Minibinder design against a chalcone isomerase domain-containing protein

This site posed the problem of covering exposed aromatic rings flanked by positively charged arginines, while also fitting against a neighbouring loop and helix. The target was a chalcone isomerase domain-containing protein from Pseudomonadota, possibly a single domain of it. Nothing here was made or assayed, and all structures and binding effects are predictions.

Target sequence: MLEPAAVESAGRRPERGKKPLSATRRAVLLALAAAPFAALANSDPTASLQRWGSGEFRRFGFLVYEATLWATDDPQRPPLALKLTYKRSLAGQAIAEASVKEIRNLGRTDEASLQRWGAAMARLFPDVKAGDHIIGQYTPEAARFYFNGRLLGSIDEPAFAQAFFAIWLDPKTSAPELRAALLQRVG

Starting binder, 63 residues: MKLKEKVKKILEKLLKEYEKYKDKDPEKAKIIMKIFQFLFKNYEKISDDEDFQQKMFTYILLA

The two are predicted to dock like this:
Amino acid sequence: MLEPAAVESAGRRPERGKKPLSATRRAVLLALAAAPFAALANSDPTASLQRWGSGEFRRFGFLVYEATLWATDDPQRPPLALKLTYKRSLAGQAIAEASVKEIRNLGRTDEASLQRWGAAMARLFPDVKAGDHIIGQYTPEAARFYFNGRLLGSIDEPAFAQAFFAIWLDPKTSAPELRAALLQRVG
Amino acid sequence: MKLKEKVKKILEKLLKEYEKYKDKDPEKAKIIMKIFQFLFKNYEKISDDEDFQQKMFTYILLA
């Protein structure tokens, strides 16, 4: 039999050499299979938040999206969520690139971080059509993203979450009228 | 839906935006005119309304 080395590893143990593929892959697949049900059951990141204001984002006069802010009693601190309802078709890569440009415009982020965050957003963000929505959930640890109610994933970097939501909430935002509309409490 | 009607409305809106800014913010007006010229030159070459709209609004977003 395979005693020298094989018997010791032939203990019914899976042939650890058995690739990688067996246990780790199954765990990943099971997690992915379970995630849709969890996402459908109470995965609304606004459920425990209060609705703040809404506003429109326009570019050269064209309406691109409407945004609504959901927050606690302090709309500039996490936890909060921002719902963008798109009014135009956009490539997800373009949304990521625009986000990088806005973060750079705020002047507080190094280029290495911008490149890393841009790549992460480009992998995560979907193409959108009119009527689609993306919800960004801001927590102290991460930014989580939902597309039409389905969890896309997260970027688990506090610095990213802070920089990303500053696009809309920082006093130096490129869209001061949208910021003002979001920060008005309407209900 | 008629693609040419959508494009004409977009081009008209771009001209109105250009007029709004040409004396107040010439650099923005330049960008608006570049968007207009791009769309005017290229809209006949695009056959799929949804693909054209995505490309057009991607350009507007990033310009």

The binder's first two helices lay over the target loop formed by Phe60 and Gly61 and the adjoining Phe62. Its third helix ran past target Arg59, Arg88 to Ala91, and the helix bearing Ala94. Each variant was built on and compared with the template, meaning the best design up to that point.

Ile10→Leu, in the first helix, was expected to help. Either side chain rested on target Phe62, while binder Lys13 lost its contacts with target Gly61 and Phe62 and binder Lys6 came near target Arg88. These changes did not obviously explain the gain. Leu10 entered the template.

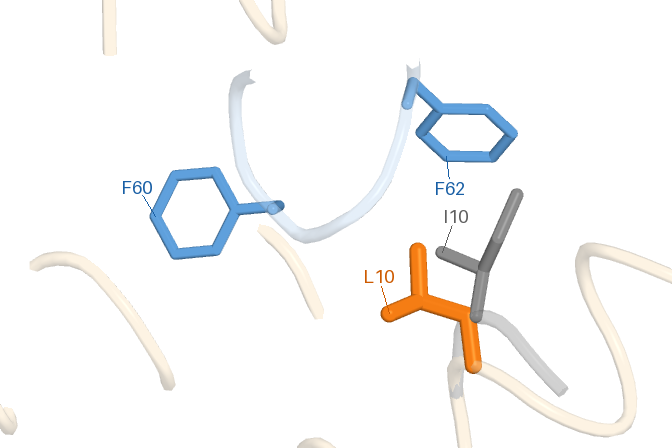
Ile10→Leu beside target Phe60 and Phe62, with the old binder laid onto the new pose, the old side chain gray, the new one orange and target residues blue. The close-ups each come from a single predicted structure, whose polar contacts are dashed; the text goes by what most predictions agree on, which may be fewer bonds.

Phe57→Ser, in the third helix, was expected to make little difference. The binder's ring had lain against target Phe62 and Arg88; serine gave up Phe62 but hydrogen-bonded to Arg88. Binder Met33 and Gln37 also reached target Phe60, perhaps offsetting the lost packing. The template kept Phe57.

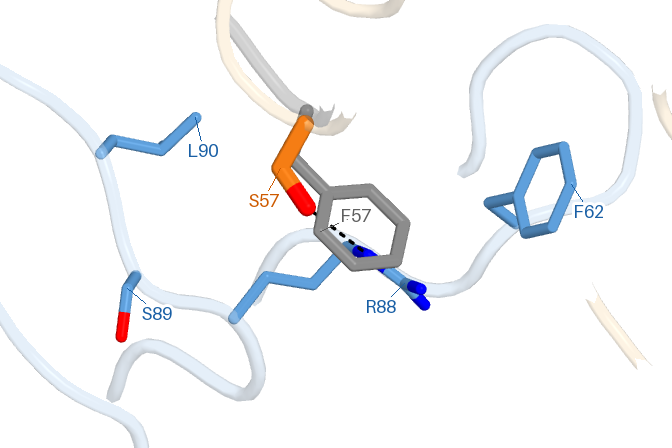
Phe57→Ser with target Phe62, Arg88, Ser89 and Leu90.

With Thr58→Asn, no real change in binding was expected. Asparagine, also small and polar, preserved threonine's hydrogen bond to the backbone of target Ala91 and its contact with Ala94. The edit was set aside.

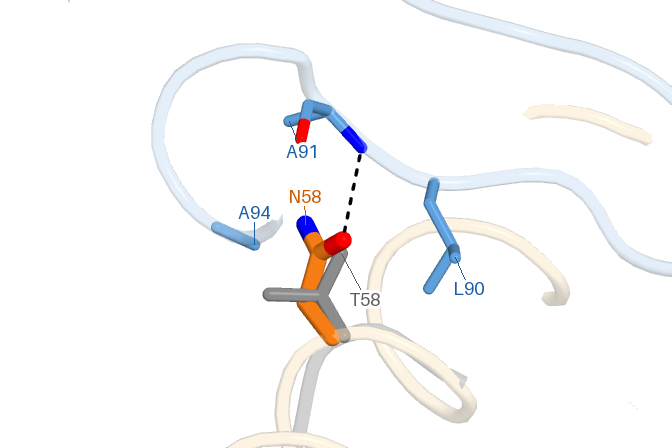
Thr58→Asn with target Leu90, Ala91 and Ala94.

Lys6→Glu was expected to help. The first-helix lysine had placed a positive charge near target Arg88, whereas glutamate formed a salt bridge with it and lay against target Phe62. Binder Val7 and Leu39 also closed onto Phe62, and binder Leu10 onto Gly61. Turning repulsion into attraction probably let the helix settle, and Glu6 was carried forward.

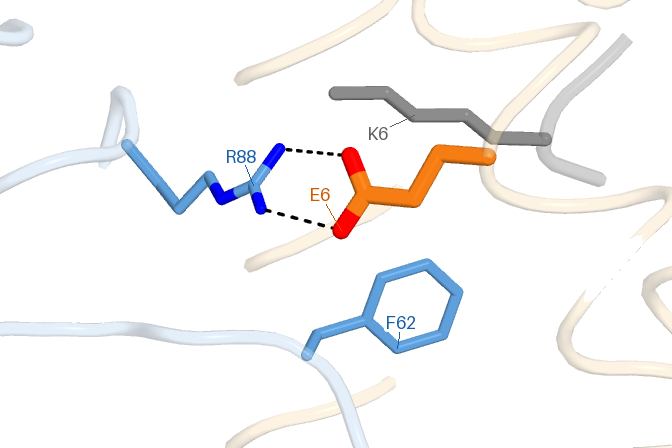
Lys6→Glu with target Phe62 and Arg88.

Ile60→Trp was expected to hurt badly. The third-helix isoleucine had touched target Arg59 and Phe62, with its backbone hydrogen-bonded to Arg59. Tryptophan met target Phe60 and Phe62 but left Arg59, and the binder shifted, breaking its Glu6 salt bridge. The indole was probably too bulky for this space.

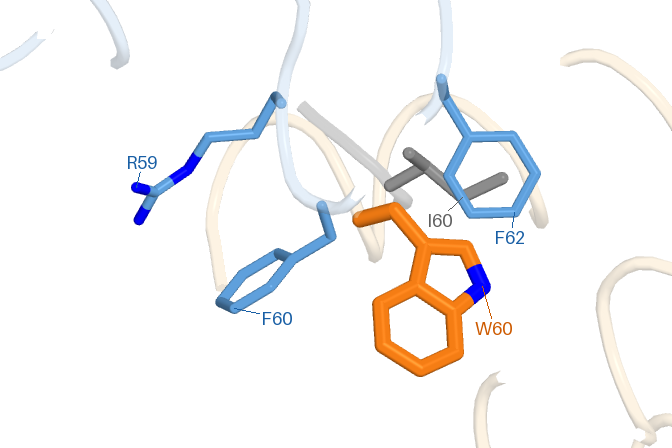
Ile60→Trp with target Arg59, Phe60 and Phe62.

The combination Glu6→Lys/Phe57→Ile/Thr58→Ile was expected to hurt severely. Binder Lys6 brought positive charge near target Arg58 and Arg88 in place of the salt bridge. Binder Ile57 still touched target Phe62 and Arg88, but Ile58, having no hydroxyl, lost the hydrogen bond to target Ala91. This variant could not apportion the blame.

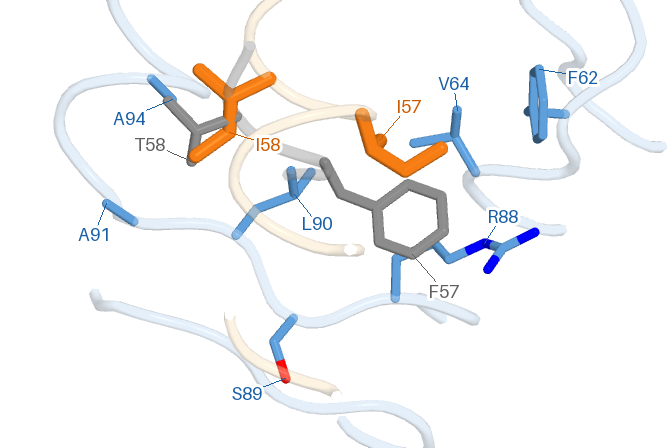
Phe57→Ile/Thr58→Ile with target Phe62, Val64 and Arg88 to Ala91, plus Ala94.

For Phe57→Tyr, the expectation was that it would hurt considerably. Tyrosine retained the packing against target Phe62 and Arg88 and added a hydrogen bond to Arg88, so the contacts did not explain the loss. The hydroxyl may have fitted poorly at the end of a long, rigid side chain.

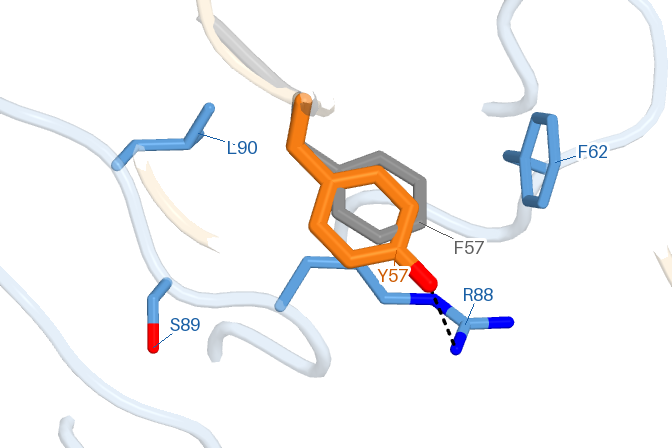
Phe57→Tyr with target Phe62, Arg88, Ser89 and Leu90.

Glu6→Asp/Phe57→Leu/Ile60→Ala was expected to hurt a great deal. The shorter acid made no lasting target contact. Binder Leu57 added target Leu90 to its neighbours, while binder Ala60 kept its backbone bond to target Arg59 but packed against Phe60 instead of Arg59 and Phe62. The binder moved, drawing its Val7 and Leu10 off Phe62, and no single edit could be held responsible.

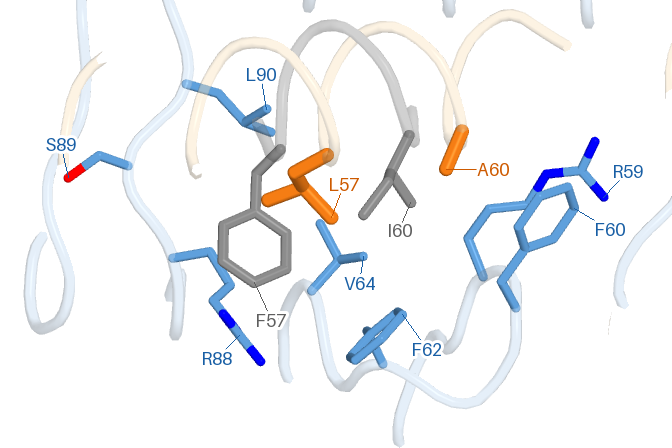
Phe57→Leu/Ile60→Ala with target Arg59, Phe60, Phe62, Val64, Arg88, Ser89 and Leu90.

Ile35→Lys, in the second helix, was expected to hurt markedly. Isoleucine had covered target Phe60, but lysine found no stable partner on the target. The pose changed and binder Glu6 lost its salt bridge, suggesting that a charge was a poor substitute for hydrocarbon against this ring.

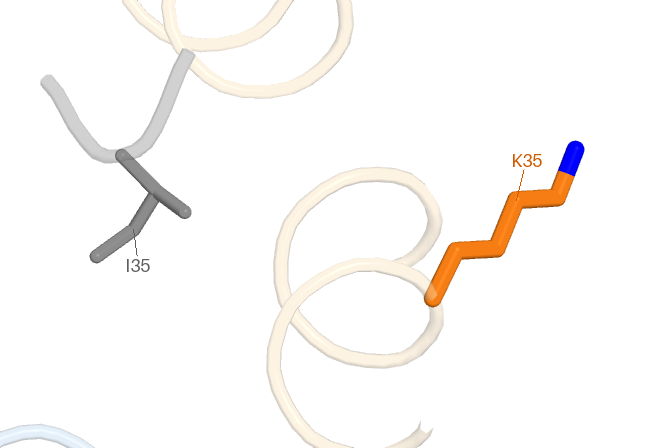
Ile35→Lys, with the old binder laid onto the new pose and no target residue near enough to draw.

Leu10→His was expected neither to help nor to hurt. Histidine lay against target Gly61 and Phe62 as leucine had, and added a hydrogen bond to the Gly61 backbone. That bond may only have repaid the cost of partly burying a polar ring. Leu10 stayed.

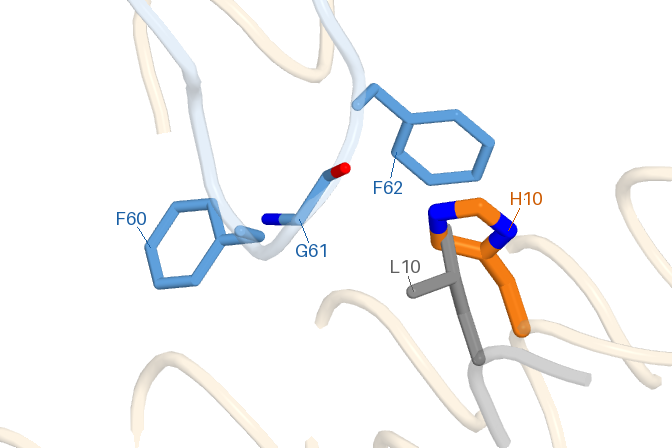
Leu10→His with target Phe60, Gly61 and Phe62.

The variant Val7→Ser was expected to hurt sharply. Valine had sat against target Phe62, and the smaller, polar serine held no contact. The binder shifted and its Glu6 parted from target Arg88, so this small hydrophobic contact apparently helped to position the first helix.

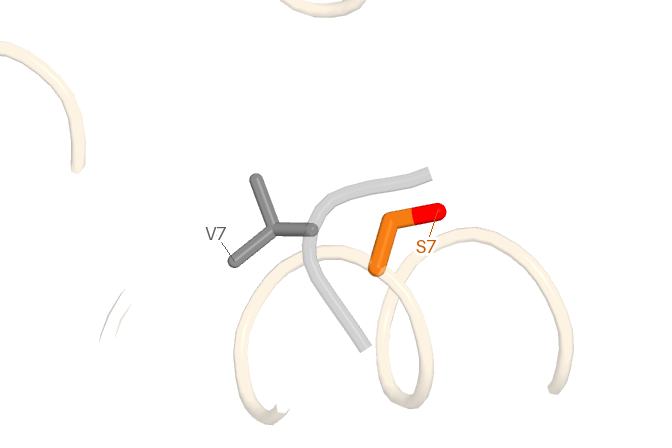
Val7→Ser, with the old binder laid onto the new pose and no target residue near enough to draw.

On its own, Phe57→Ile was expected to hurt substantially. Isoleucine kept target Phe62 and Arg88 as neighbours and added Leu90, but binder Val7 and Leu39 came away from Phe62. Its branched shape may have disturbed the surrounding packing. Loss of the ring alone was an unlikely cause, since serine had been tolerated, although on the earlier template with Lys6.

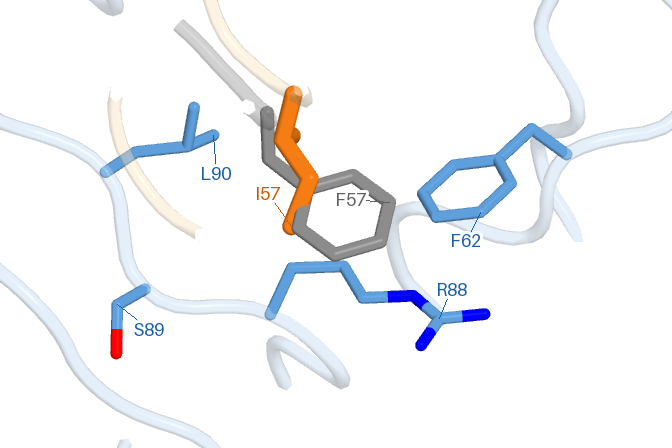
Phe57→Ile with target Phe62, Arg88, Ser89 and Leu90.

Together, Leu10→Ile/Thr58→Asn/Ala63→Asn were expected to help. Each new residue kept its predecessor's target contacts: Ile10 with Gly61 and Phe62, Asn58 with Ala91 and Ala94, and the terminal Asn63 with Arg59 through a backbone hydrogen bond. Binder Leu14 gained contact with target Phe60. The source of the benefit was unclear, as Asn58 alone had been neutral and Ile10 reversed an earlier gain. All three edits entered the template.

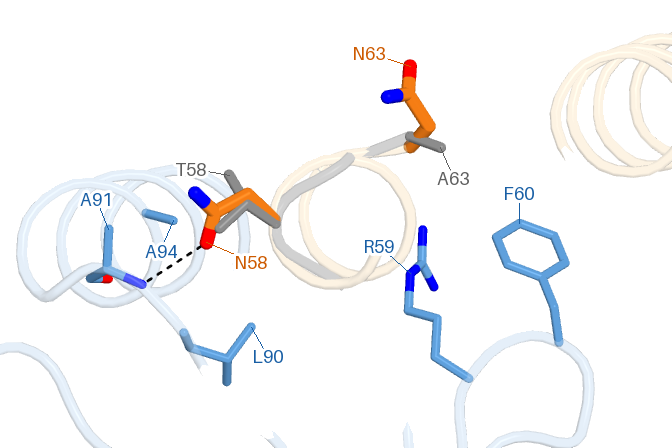
Thr58→Asn/Ala63→Asn with target Arg59, Phe60, Leu90, Ala91 and Ala94.

Leu11→Gln was expected to leave binding much as it was. Neither side chain engaged the target from this first-helix position, which probably explained the tolerance, although binder Ile60 lost its backbone bond to target Arg59. The edit was not kept.

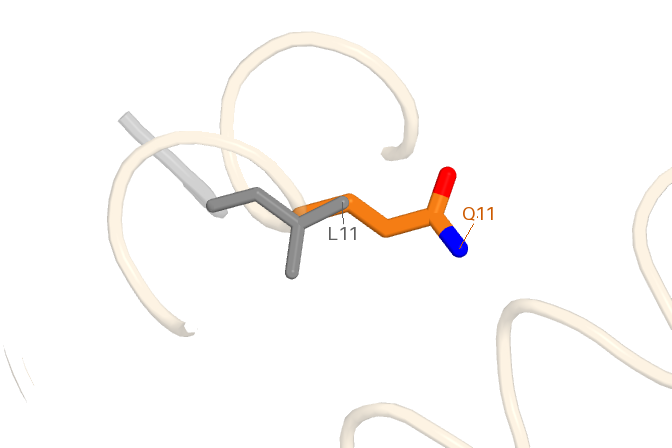
Leu11→Gln, with no target residue near enough to draw.

Leu61→Phe, near the end of the third helix, was expected to hurt heavily. Leucine had nestled among target Leu90, Ala94, Ile95 and Ala98. The ring left Ala94 and reached the target's Phe57 and Val64, while binder Leu39 and Met56 lost target Phe62. The larger side chain may have propped the interface apart.

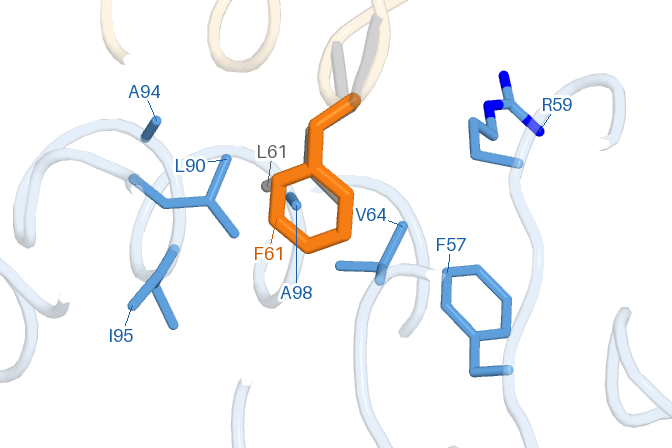
Leu61→Phe with target Phe57, Arg59, Val64, Leu90, Ala94, Ile95 and Ala98.

Ile60→Asn was expected to hurt greatly. The prediction could not place this binder reliably, so no new contacts could be read. Isoleucine's packing against target Arg59 and Phe62 probably needed a nonpolar side chain and, given the tryptophan result, one of moderate size.

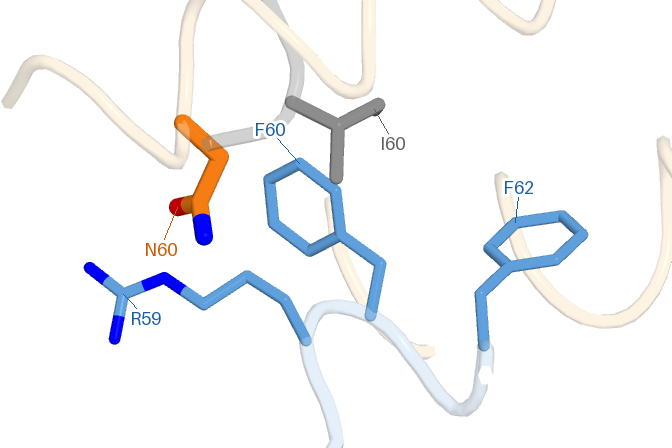
Ile60→Asn with target Arg59, Phe60 and Phe62.

The best design overall came from Leu10→Ile/Thr58→Asn/Ala63→Asn and differed from the start by Lys6→Glu/Thr58→Asn/Ala63→Asn. It was predicted to bind far better than the starting binder, with a confidently modelled interface.

Final binder: MKLKEEVKKILEKLLKEYEKYKDKDPEKAKIIMKIFQFLFKNYEKISDDEDFQQKMFNYILLN

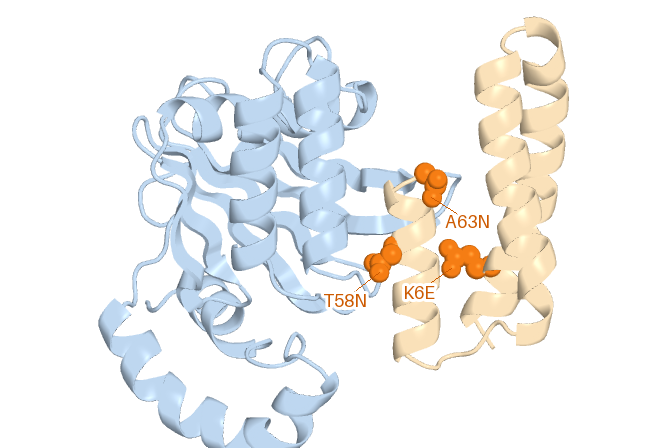
The whole final complex, with the target pale blue, the binder pale orange and side chains that differ from the start as orange spheres.

The predictions favored a close hydrophobic fit around the target's exposed rings. Binder Val7, Ile10, Leu39, Met56, Phe57 and Ile60 surrounded target Phe62, while binder Leu14, Ile31 and Ile35 covered target Phe60. Binder Leu61 suited the hollow between target Leu90 and the adjacent helix. They also favored glutamate at binder position 6, opposite target Arg88, and were compatible with threonine or asparagine at binder position 58, bonding to the backbone of target Ala91. Binder position 10 accepted isoleucine, leucine or histidine, and position 11 accepted glutamine.

The choices to avoid, by these predictions, were lysine at binder positions 6 and 35, polar replacements for Val7 or Ile60, larger aromatics at 60 or 61, and tyrosine or isoleucine at 57. An added hydrogen bond did not by itself improve predicted binding, and keeping the packing around target Phe62 together with the Arg88 salt bridge appeared to matter more.